The target is 1,4-dihydroxy-2-naphthoyl-CoA hydrolase from Actinomycetes.

Target sequence: MTFSYRSRVEWMDTDAAGIYHNSTVVRFVESAEAALVREWGLGSVYFPRVPRVRYEVDFLAPLYFGQEVTTELSVARVGSSSLRFDFTVRGAAFDGREAVVAARGSYVVVHIDRSTGQACAWPPEWAERFGGQLASVREGLSPNSAR

Starting binder: SDALRAALRRLLRSDGRLRLRADGNEVEVTYSRRERIFRQTIRSRERDADGRFVDLNEARLTRIQRNVLDQFGAAVRASGAPAPPNFSRLEDLR

Every structure here is computed, and every gain or loss in binding is a prediction that no measurement has confirmed.

We begin with Asn86Phe, in a binder loop where the asparagine only grazes the target's Asp15, Tyr20, His21 and Asn22. The mutant ranks better and becomes the incumbent. The phenylalanine lies against the target's Phe59, Leu60 and Ala61. Covering that hydrophobic patch probably outweighs the loss of a salt bridge between binder Arg89 and target Asp15.

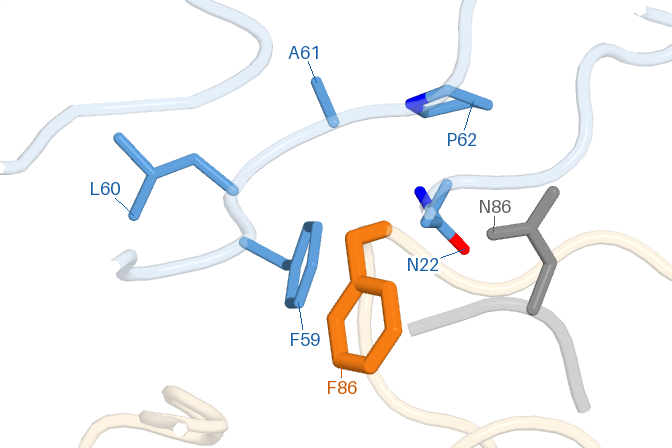
Asn86Phe near target Phe59, Leu60 and Ala61, with the old binder laid onto the new pose, the old side chain gray, the new one orange and target residues blue. Each close-up shows one of several predicted models, with close polar atoms joined by dashes; the description keeps to bonds found in a majority of the models.

Next come Thr41Lys, Arg52Lys and Phe86Tyr together. Binder Thr41 touches target Arg54 and hydrogen-bonds to Glu56, binder Arg52 rests on target Gly117, and Phe86 covers the patch we just met. This mutant ranks worse. Lys41 still touches Glu56 but loses the hydrogen bond and the Arg54 contact, while Lys52 adds target Thr116 and Tyr86 adds target Pro62. The losses at position 41 may matter, but we cannot separate the changes.

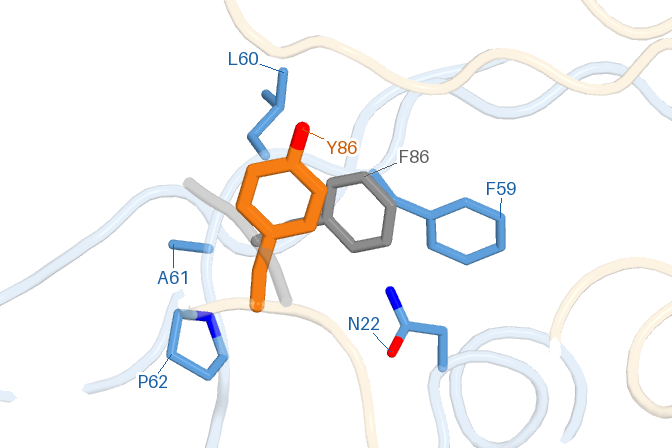
Phe86Tyr beside target Phe59, Leu60, Ala61 and Pro62.

Now take Arg52Leu, Leu56Ile and Leu61Phe. In the incumbent, Arg52 meets target Gly117, Leu56 lies along target Arg52, Val53 and Arg54, and Leu61 touches target Val26, Arg52 and Tyr55. The ranking stays about level, so the incumbent stands. Leu52 reaches target Ile112, Ile56 keeps its neighbors but drops a hydrogen bond, and Phe61 exchanges target Arg52 for Val57. Small gains and losses may cancel.

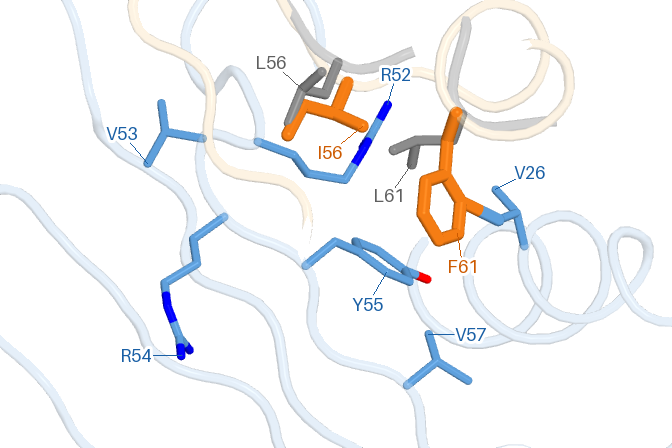
Leu56Ile and Leu61Phe with target Val26 and Arg52 through Tyr55.

Leu69Gly removes a side chain that reaches from the binder's second helix to the target's His21, Asn22, Ser23 and Phe59. It ranks worse. Glycine makes no lasting contact, so the likely cost is lost packing, perhaps along with a less stable helix.

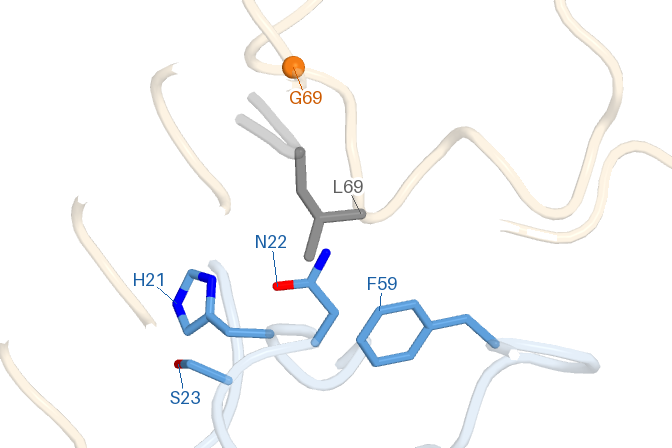
Leu69Gly facing target His21, Asn22, Ser23 and Phe59.

With Arg89Leu, we replace a loop residue that merely brushes target Ile19. The result ranks far worse. Leucine finds no steady partner, and elsewhere binder Thr41, Leu61 and Leu69 each lose some contact. The effect may be indirect, since the local contacts do not explain so large a drop.

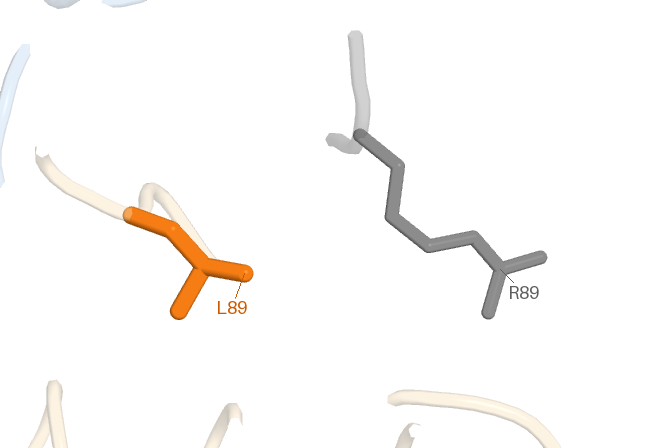
Arg89Leu, with the old binder laid onto the new pose and no target residue near enough to draw.

The next mutant combines Arg43Trp, Ser44Met and Leu69Asn. Binder Arg43 sits against the like-charged target Arg54, Ser44 pairs its backbone with target Val53, and Leu69 spans target His21 to Ser23 and Phe59. Together they rank worse. Trp43 removes the charge repulsion and Met44 adds contacts, but Asn69 offers only a hydrogen bond to target Asn22. The pose shifts, and binder Asp55 and Leu56 lose hydrogen bonds to the backbone of target Arg52. Either the shift or the missing leucine could be responsible.

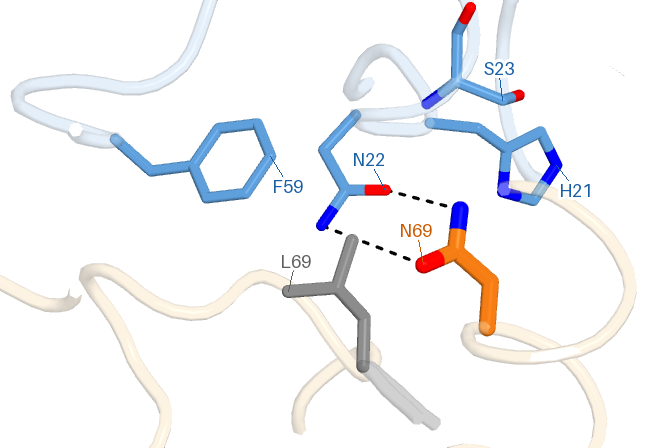
Leu69Asn beside target His21, Asn22, Ser23 and Phe59.

Phe38Tyr adds a hydroxyl on the binder's third strand, where the phenylalanine both pairs its backbone with target Phe59 and leans against it. The mutant ranks worse. Tyrosine keeps both interactions, so they give no explanation, though the added bulk or polarity may fit poorly.

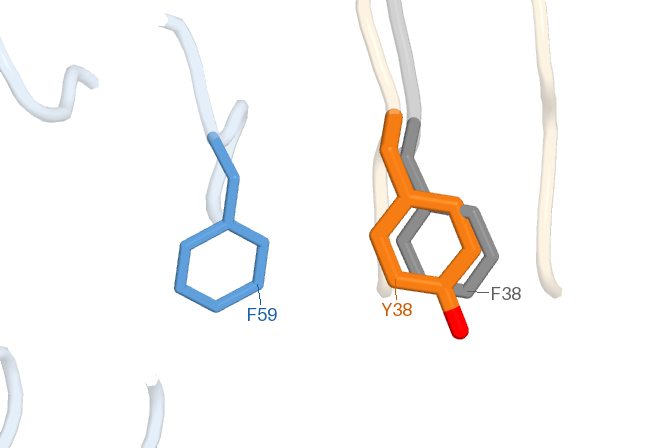
Phe38Tyr next to target Phe59.

Farther along that strand is Ile42Trp, where the isoleucine meets the target only through backbone pairing with Tyr55. This one ranks far worse. Tryptophan keeps the pairing and gains contact with target Val26 and Tyr55, while binder Leu61 loses target Arg52. The large ring probably crowds its neighbors, so more contact need not mean a better fit.

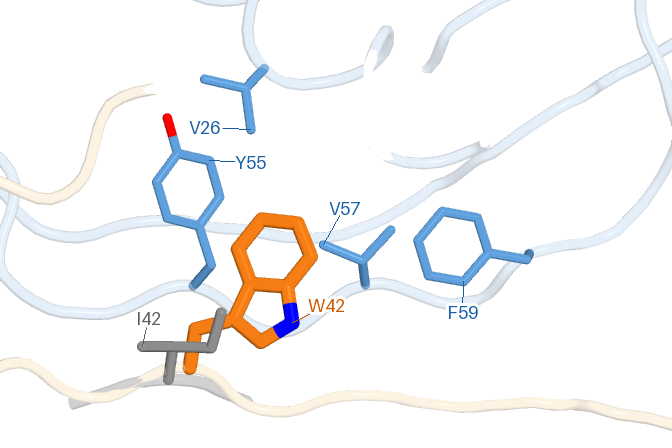
Ile42Trp among target Val26, Tyr55, Val57 and Phe59.

Consider Phe38Leu, Arg66Ser and Pro85Leu together. Binder Phe38 pairs with target Phe59, Arg66 rests against target His21, and Pro85 skims target Leu60, Ala61 and Pro62. The combination ranks far worse. The prediction cannot place this binder reliably, so we have no new contacts to interpret and cannot single out a cause.

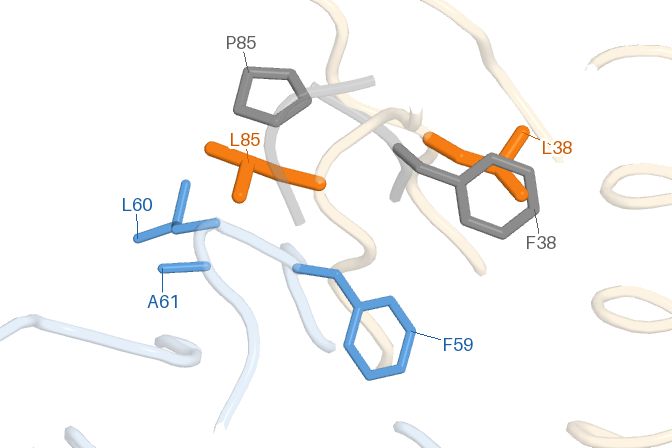
Pro85Leu and Phe38Leu near target Phe59, Leu60 and Ala61, with the mutant laid onto the earlier design's pose.

Gln40Met alters a strand residue whose backbone pairs with target Val57. It ranks better, and we carry it forward as the incumbent. Methionine keeps the pairing without a new steady contact of its own, while binder Arg39 gains a salt bridge to target Glu56. A flexible, nonpolar chain may suit the surroundings of target Val57 and Phe59 better than an amide does.

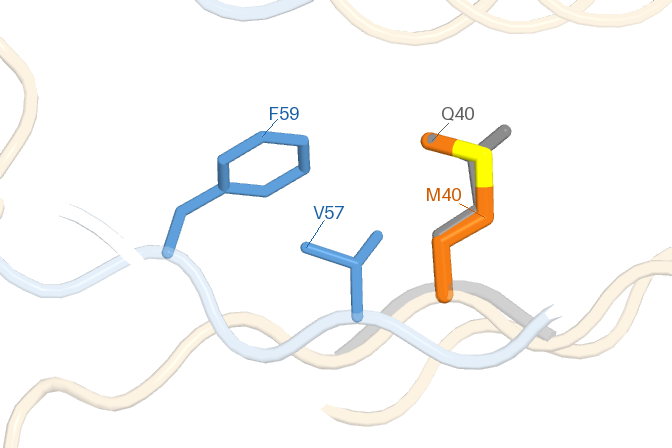
Gln40Met alongside target Val57 and Phe59.

We turn to Arg89His, where the arginine now has no lasting target contact. The ranking is essentially unchanged, and arginine stays. Histidine makes no steady contact either, which fits the result but leaves the earlier leucine penalty unexplained.

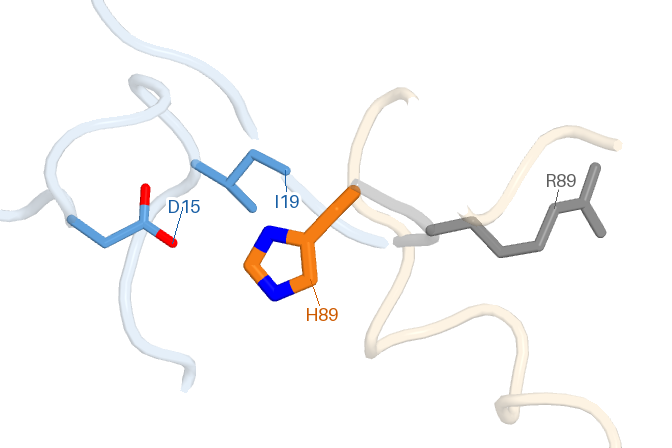
Arg89His with target Asp15 and Ile19.

Phe38Trp enlarges the binder ring that leans on target Phe59. The mutant ranks far worse. Backbone pairing survives, but the packing against Phe59 goes, and binder Leu69 and Asp70 both lose target His21. Taken with the tyrosine result, this suggests little room for anything larger than phenylalanine.

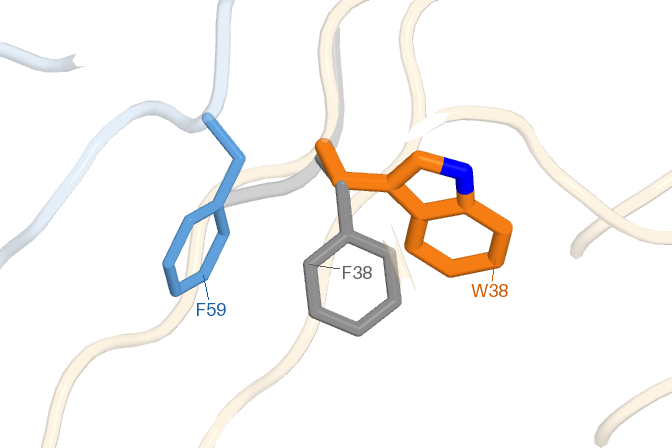
Phe38Trp next to target Phe59.

In Glu58Met, the original helix residue touches target Val26 and lies near the like-charged target Glu30. This mutant ranks about even and is not kept. Methionine removes the repulsion and touches target Val26, Arg27 and Glu30. Perhaps the site is exposed enough that neither effect counts for much.

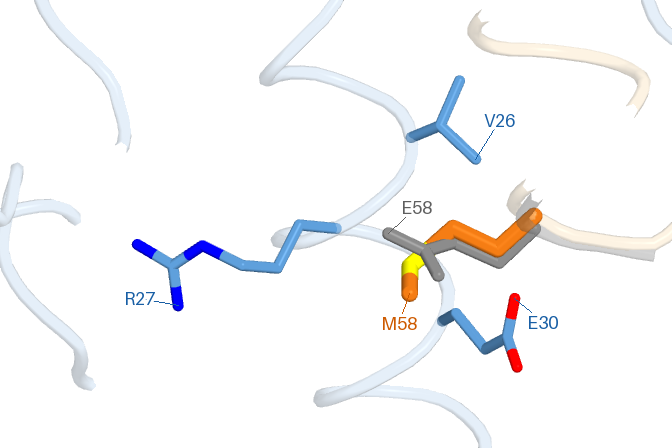
Glu58Met facing target Val26, Arg27 and Glu30.

Leu56Glu puts a charge in the binder loop, where leucine hydrogen-bonds through its backbone to target Arg52 and lies along target Arg52, Val53 and Arg54. It ranks far worse. Despite those arginines, glutamate forms no lasting contact, and neighboring binder Asp55 loses its hold too. The site seems to need a hydrophobic anchor, which also fits isoleucine being tolerated earlier.

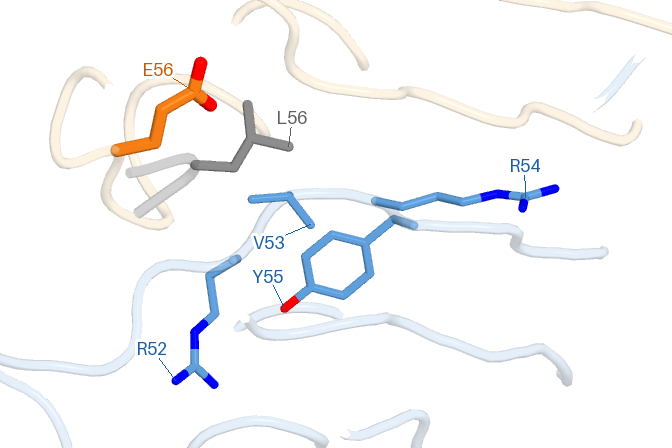
Leu56Glu with target Arg52, Val53, Arg54 and Tyr55.

Next is Leu61Trp, at the helix position that touches target Val26, Arg52 and Tyr55. The mutant ranks worse. Tryptophan keeps Val26 and Tyr55 but loses Arg52. Phenylalanine lost that contact too, in a mutant that held level, so tryptophan's greater bulk may be the problem.

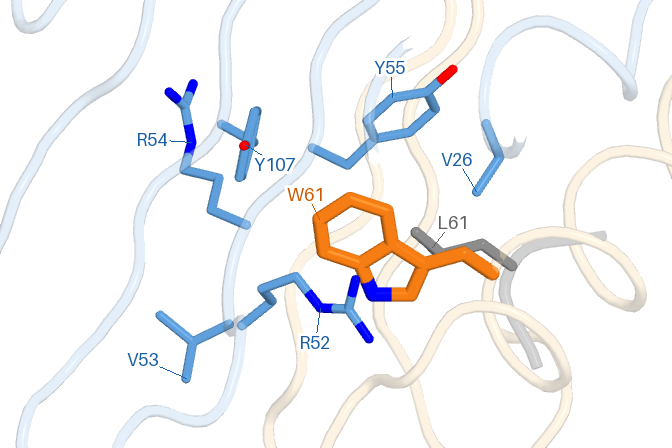
Leu61Trp among target Val26, Arg52 and Tyr55.

Now we combine Asp23Glu, Phe38Leu and Thr41Val. Binder Asp23 has no steady target contact, Phe38 pairs with and leans on target Phe59, and Thr41 touches target Arg54. This mutant ranks better and takes over as the incumbent. Glu23 stays clear of the target, Leu38 keeps both interactions with Phe59, and Val41 touches target Glu56 instead of Arg54. Binder Met40 also settles against Phe59, and Leu69 regains target Ser23. The strand may sit more snugly, though no single change can take the credit. Phe38Leu also appeared in the mutant that could not be placed, so its effect evidently depends on its company.

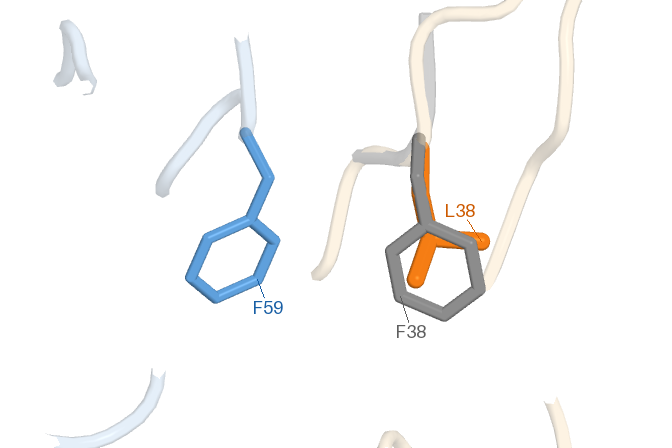
Phe38Leu next to target Phe59.

On this background we revisit Arg89His, with the arginine still lacking a steady partner. Again it ranks about the same and is not kept. Histidine likewise stays off the target, which probably explains the tie.

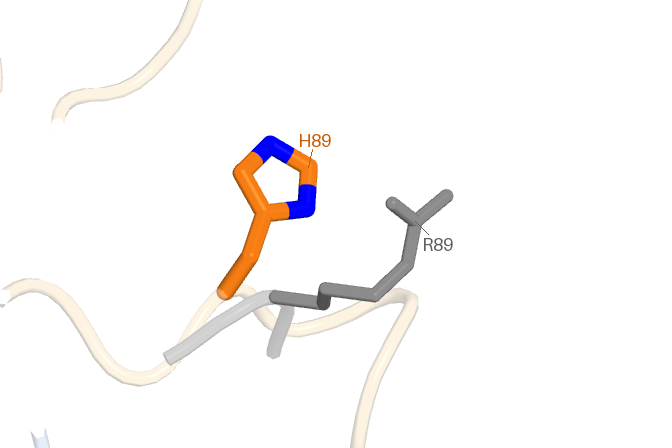
Arg89His, with no target residue near enough to draw.

The best design overall carries Asp23Glu, Phe38Leu, Gln40Met, Thr41Val and Asn86Phe. It ranks far better than the start, and its interface is predicted with confidence.

Final binder: SDALRAALRRLLRSDGRLRLRAEGNEVEVTYSRRERILRMVIRSRERDADGRFVDLNEARLTRIQRNVLDQFGAAVRASGAPAPPFFSRLEDLR

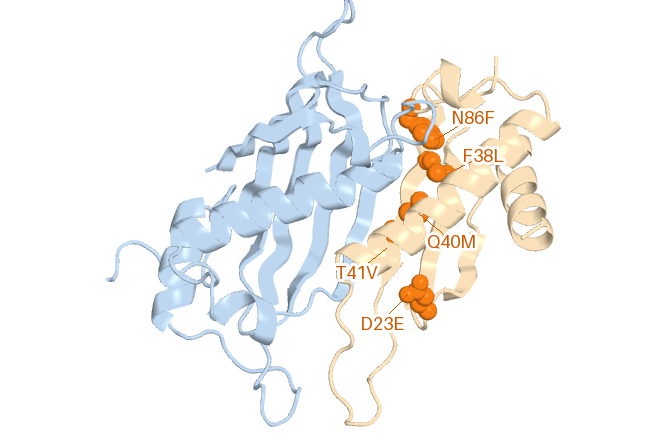
The whole final complex, with the target pale blue, the binder pale orange and side chains that differ from the start as orange spheres.

So what does this target want? The predictions favor a binder strand whose positions 38, 40, 42 and 44 pair through the backbone with target Phe59, Val57, Tyr55 and Val53. They favor moderately sized nonpolar side chains along it, namely Leu38, Met40, Val41 and Ile42, with Arg39 forming salt bridges to target Glu56 and Asp58.

Around that strand, they favor hydrophobic anchors. Binder Phe86 covers target Phe59, Leu60 and Ala61, while Leu69 spans target His21 to Ser23 and Phe59. Leu61 sits against target Val26 and Tyr55, and Leu56 lies along target Arg52 to Arg54.

They disfavor tryptophan at binder positions 38, 42 and 61, tyrosine at 38, glutamate at 56, glycine at 69 and, for unclear reasons, leucine at 89. Removing the like-charge pair at binder position 58 brings no predicted gain. Above all, the predictions favor covering the target's hydrophobic patches without crowding the paired strand.